Mutating a minibinder against glutamate synthase

The target is ferredoxin-dependent glutamate synthase from an arachnid, possibly a single domain of it.

Target sequence: METFGFPSKQGLYDPNFEKEACGVGFVVNLSGLTSHKLIRDAETISRRLEHRGACAFENKIGDGAGIMTSIPHEFYRFCLKKEQNVHLPPKGEYATGIVFLNLYEEEDVKSHFQKIAEEHQLKVLCWRSIEVDNSSLGSLSISTEPLMQQVFITGSDLSVELFRQKIYLLRKYSTHCLQEVFSRFYICSLSTEIIVYKGQLTSSQLWSYFKDLQNPDYGSYLAIVHARFSTNTFPTWERAHPLRYLAHNGEINTLHGNVNLMRAREGVMRSSIYKDDLKKLFPVVEQNMSDSGSLDNVLEFLVMAGQRSLPEV

Starting binder: GIIFIKLLLTDDDDDQMDLFIDLDKGIAEISSSLDQEYKDMAVKFAEDLIREHGKEPEIIDLS

Folding the sequences together gives this model.
Amino acid sequence: METFGFPSKQGLYDPNFEKEACGVGFVVNLSGLTSHKLIRDAETISRRLEHRGACAFENKIGDGAGIMTSIPHEFYRFCLKKEQNVHLPPKGEYATGIVFLNLYEEEDVKSHFQKIAEEHQLKVLCWRSIEVDNSSLGSLSISTEPLMQQVFITGSDLSVELFRQKIYLLRKYSTHCLQEVFSRFYICSLSTEIIVYKGQLTSSQLWSYFKDLQNPDYGSYLAIVHARFSTNTFPTWERAHPLRYLAHNGEINTLHGNVNLMRAREGVMRSSIYKDDLKKLFPVVEQNMSDSGSLDNVLEFLVMAGQRSLPEV
Amino acid sequence: GIIFIKLLLTDDDDDQMDLFIDLDKGIAEISSSLDQEYKDMAVKFAEDLIREHGKEPEIIDLS
């Protein structure tokens, strides 16, 4: 768990948890057009990562995979209306994310989370169950499979900036408070811009496991896929991948904002925002200097490519 | 580590670039139907990244 001011040694990462080989894939539509085709391309890349990475270790099992996308607003709007007759506010006026819970604690955890949100002038609009298909999972993954719930949060009368700040605080504070009280509480992401689906899965299993990712109405302009290939003997669903660091509001918001800003005001904010956000988000990556440098370089490349794709007037 | 990047200008298969980088082996593979400027940028990026990783880059153009 990351807490205010300092990352903790929560179960997200244990530095003594053997060395791992990782694959990361980035799929970006430089025009900003959202589509389900981009999700299909992310699946293709994810499977290629699995193939090339899995050949490196003989005793490796699929011990973690995940995907981060831009929020598929129209897909969730349709889902909430159809499933619960709930009206989702316009894009950017809500935050959402997936939370791992214990089934037997669900009602109590949600009640406490709602109280913490209200203390931060936020309202829990609703919870949505994440539909999964665990038929392909091995016995270890199934035995520790969490209950997965998606929360939607609004903040009427808050500016966009203040809303994002309160969402960040809610994520950090609720994690701190609830992990000390309940047996399971983990926020995969909670953001106005992006969402993370992850688990103790192979890259191939990711795509059959999360039914949302199969729906043609699920569209995005950005996908980042990650896969772990390790000799771990004790993987967990929470440790599946550090996409949470990439999903931190500052980092993904900066990439999305820079593409849009390049269309309007070429590059004004890009380098200082990237540097500050990256430093705050990757204490684990700084322990592995090659990974931190690689990510920074990839993000810079994506920004430069986006600049060249924008037509001048 | 292994890095895959796919860039799309449109949803058309003819307007895309795939870049694969194996940092440990110092190999990059590129397949691109985008303007040459994008391919040149990607090759330079891959070369720089591989050199920063302590390897001499080998670029394989599959276009």

All structures and changes in binding described here come from prediction, not measurement.

The first variant is K6→Y + L7→K + F20→G. In the binder's first strand, K6 lies against target V27, D41 and I45, and L7 against target L30 and F301, while binder F20 meets target R52. Computed binding falls sharply, and no reliable pose emerges. Putting a charge on a hydrophobic patch or a glycine in a strand could each be costly, but their effects cannot be separated.

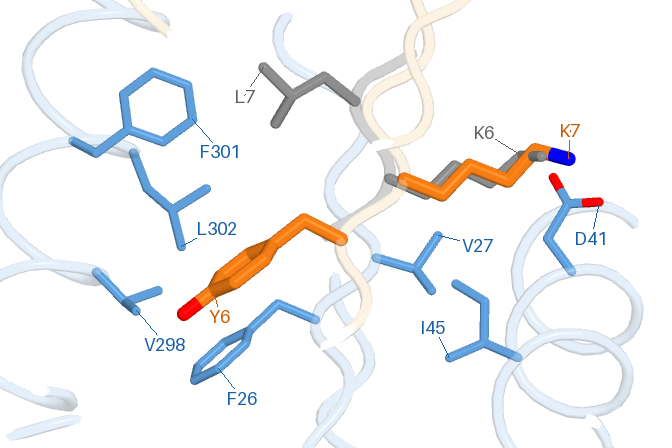
L7→K and K6→Y, laid onto the earlier pose near target V27, D41, I45 and F301, with old side chains gray, new ones orange and target residues blue. Dashes in these pictures mark polar contacts in a single prediction; the text follows the consensus of the predictions, so the two can differ.

F4→Y adds a hydroxyl to a binder ring resting on target I45, R48 and L49. It is predicted to be neutral, so the start remains the running best. Tyrosine keeps those contacts and hydrogen bonds to target R52, which may only repay the cost of taking the hydroxyl out of water.

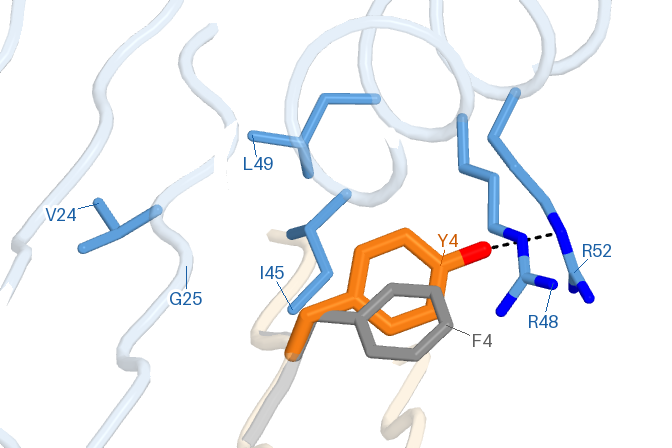
F4→Y beside target I45, R48, L49 and R52.

Next is I2→Q + L7→H + L49→K. Binder I2 touches target L49 and R52, binder L7 touches target L30 and F301, and the binder's own L49, in its helix, touches target S294 and N297. The combination is expected to hurt badly. The binder cannot be placed with confidence, plausibly because three hydrophobic interface residues turn polar at once.

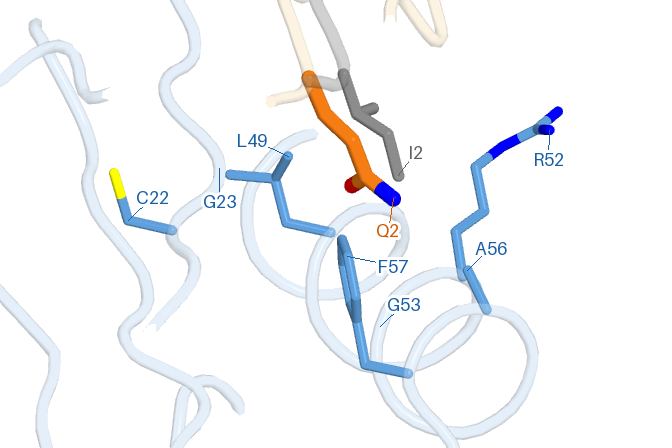
I2→Q near target C22, L49 and R52.

L23→F enlarges a binder loop residue that only grazes target S294. Computed binding is essentially unchanged, and the mutation is dropped. Binder I2 picks up a contact with target G23, but the new ring stays peripheral, probably too far out to matter.

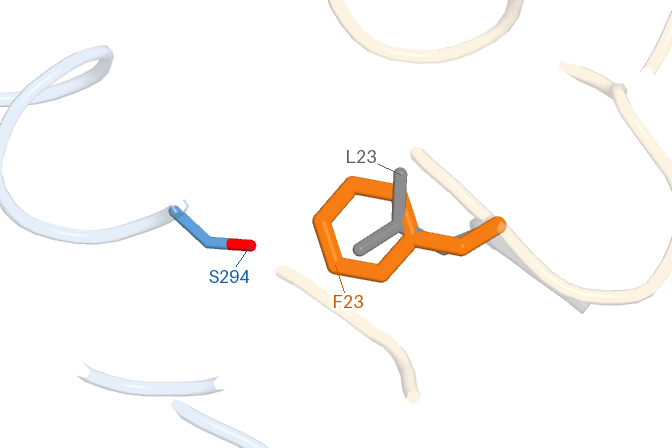
L23→F next to target S294.

I2→R + F4→Y + D35→P alters the two strand residues lying over target L49, plus a loop residue with no lasting target contact. This is predicted to be beneficial and becomes the running best. Binder R2 loses the backbone pairing with target C22 but reaches target G53 and hydrogen bonds to the backbone of target R52. Binder Y4 bonds to target R48. Since F4→Y alone is neutral, the arginine or a loop stiffened by proline may be responsible, though neither is tested alone.

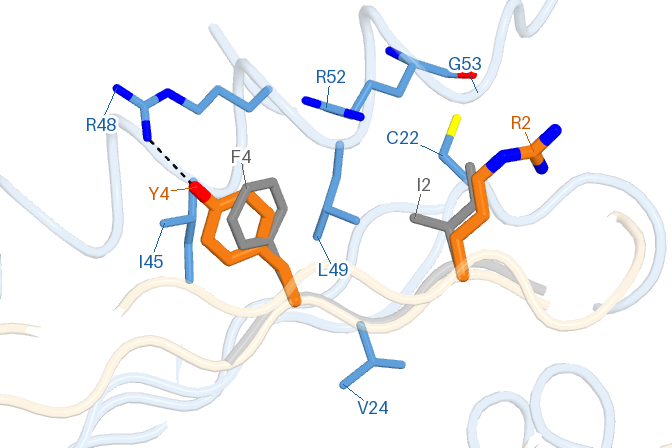
F4→Y and I2→R with target I45, R48, R52 and G53.

R2→Y replaces that arginine beside target R52 and G53. The predicted effect is negligible, so arginine stays. Tyrosine keeps the bond to the target R52 backbone and leans on target L49 and R52, while binder I3 loses touch with target F26. The gains and losses may simply cancel.

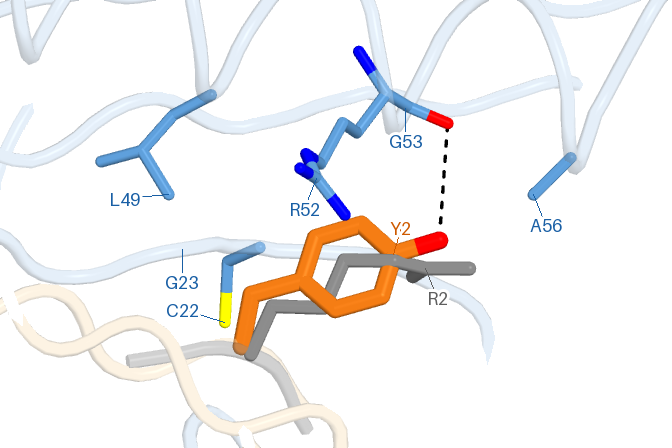
R2→Y among target L49, R52 and G53.

Y4→E puts an acid where the binder's tyrosine covers target I45 and L49 and bonds to target R48. Computed binding goes down. Glutamate forms a salt bridge with target R48 but no longer reaches target L49, and binder D11 loses its bond to target S35. The ion pair probably does not repay placing a charge against a partly hydrophobic surface.

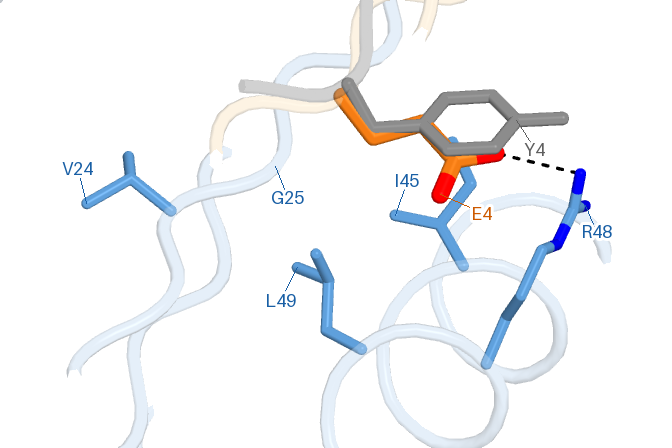
Y4→E facing target I45, R48 and L49.

Y4→N + K6→L + L8→K changes one face of the binder's first strand, where Y4 sits by target I45, R48 and L49, K6 by target V27, D41 and I45, and L8 by target N29. The set is predicted to stabilize the complex and is carried forward. Binder N4 still bonds to target R48, binder L6 rests on target V27 and D41, and binder K8 makes a salt bridge with target D41, despite the nearby positive charge of target K37. Moving the lysine may position its charge better, but the credit belongs to the group.

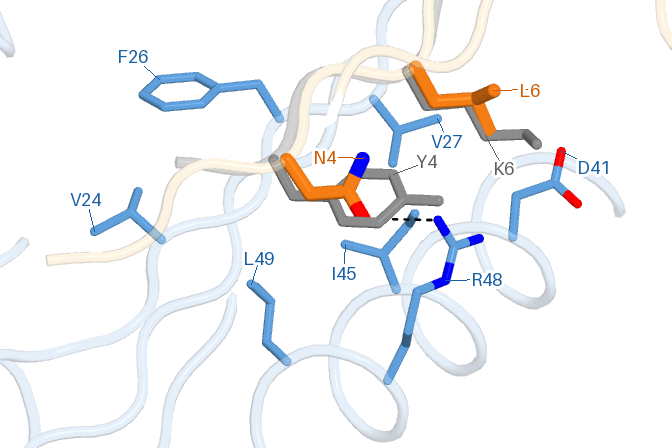
Y4→N and K6→L against target V27, D41, I45 and R48.

In K8→Q + D18→P + E52→Y, the original binder residues make, respectively, a salt bridge to target D41, another to target R48 and a hydrogen bond to target N297. The variant is predicted to be strongly deleterious. There is no dependable pose to inspect, but both ion pairs are necessarily gone, and proline may distort the binder's second strand.

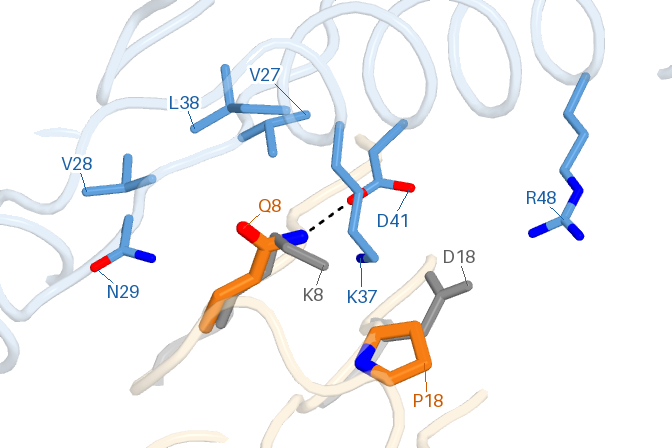
K8→Q and D18→P with target K37, D41 and R48.

K8→M changes only the lysine that pairs with target D41. Computed binding drops steeply. The strand slips by two residues, so binder M8 occupies the former place of position 6, on target V27, D41 and I45, and binder N4 pairs with target C22. This suggests that the lysine helps set the strand's register.

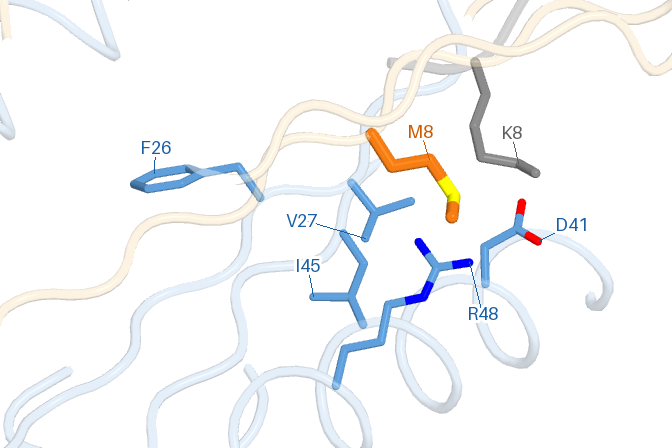
K8→M near target V27, D41 and I45, with the old binder laid onto the new pose.

K8→I swaps the same salt-bridging lysine for a branched residue that generally suits strands. A large destabilization is predicted, with no convincing pose. The start tolerates leucine here while it has K6, so the trouble may be having hydrophobic residues at both 6 and 8, leaving no lysine near target D41.

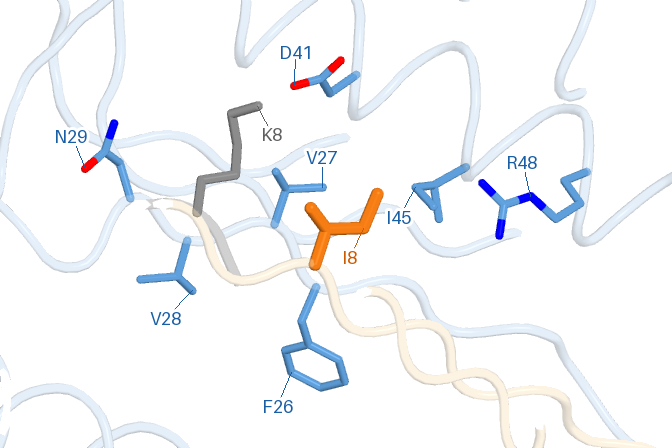
K8→I laid onto the earlier pose, near target V27, N29 and D41.

R2→L returns to the binder arginine, which touches target G53 and pairs with the backbone of target V24. The mutation is expected to help and joins the running best. Leucine restores backbone pairing with target C22 and nestles against target R52, A56 and F57, while a few contacts shift elsewhere. A compact hydrophobic side chain seems to fit this corner better than arginine or tyrosine.

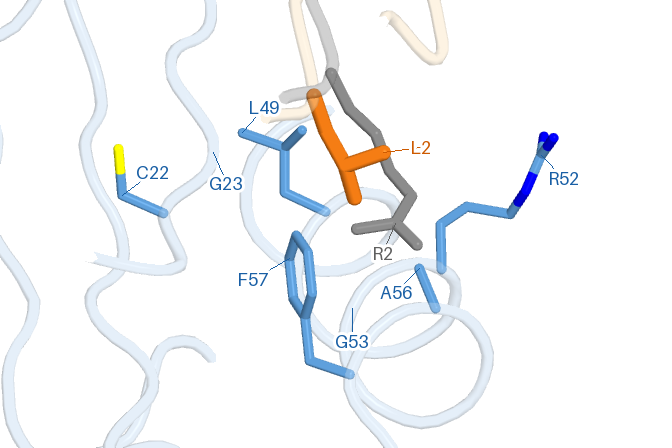
R2→L beside target C22, R52, A56 and F57.

L9→F + E29→D + Y38→F makes three conservative swaps. Binder L9 touches target L30, binder E29 pairs with target R52, and binder Y38 lies on target A305 and R308 while bonding to the backbone of target S309. Together they are predicted to be highly deleterious. The pose shifts: binder F9 spreads onto target F301, L302 and A305, but the salt bridge, the hydroxyl's bond and the backbone pairing of binder L2 disappear. The extra packing apparently cannot compensate.

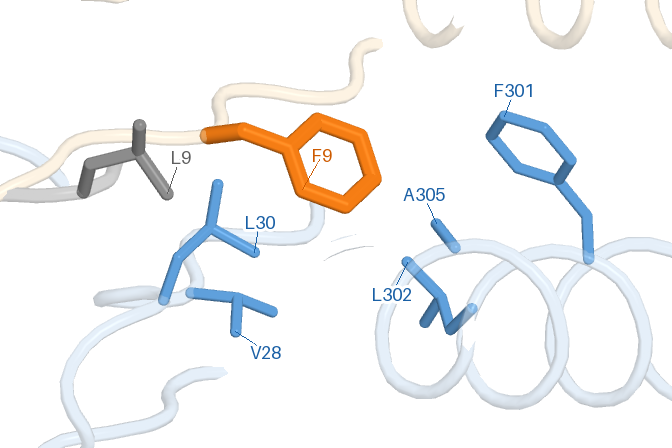
L9→F among target L30, F301, L302 and A305, with the old binder laid onto the new pose.

I5→M + K8→N + L49→R changes binder residues that contact, in turn, target F26, V298 and F301, target N29 and D41, and target S294 and N297. Computed binding is much lower. Methionine keeps the same partners, asparagine trades the salt bridge for hydrogen bonds, and arginine loses target S294. Binder E52 also lets go of target N297. The missing charge at position 8 is a plausible contributor, though it is not isolated here.

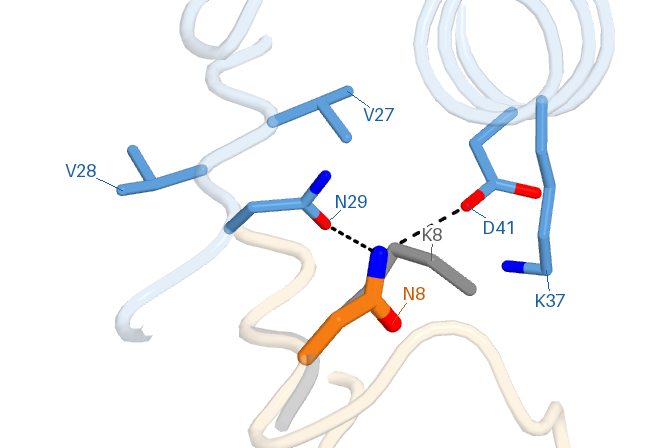
K8→N near target N29, K37 and D41.

The best design overall is I2→L + F4→N + K6→L + L8→K + D35→P relative to the start. It is predicted to bind far better, with a confidently modelled interface.

Final binder: GLINILLKLTDDDDDQMDLFIDLDKGIAEISSSLPQEYKDMAVKFAEDLIREHGKEPEIIDLS

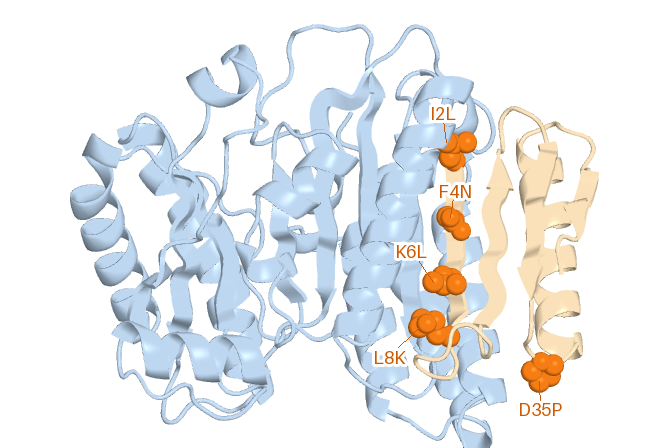
The whole final complex, with the target pale blue, the binder pale orange and side chains that differ from the start as orange spheres.

The predictions favor a binder strand that pairs, backbone to backbone, along target C22 to L30. On that strand they favor leucine at 2, an uncharged residue at 4, hydrophobic residues at 5 and 7 facing target F301, and leucine at 6 together with lysine at 8 for target D41. The best design also keeps binder Y38, M41, F45 and L49 against the target helix from S294 to S309, and acids at binder 13, 18, 29 and 37 opposite target K37, R48, R52 and R308, although none of these is tested alone.

The predictions argue against glutamate at binder position 4 and against replacing K8 once position 6 is leucine. Less directly, from combined mutations, they disfavor polar residues at binder 7 and 49, and glycine or proline in the second strand. An added hydrogen bond or salt bridge does not by itself raise computed binding.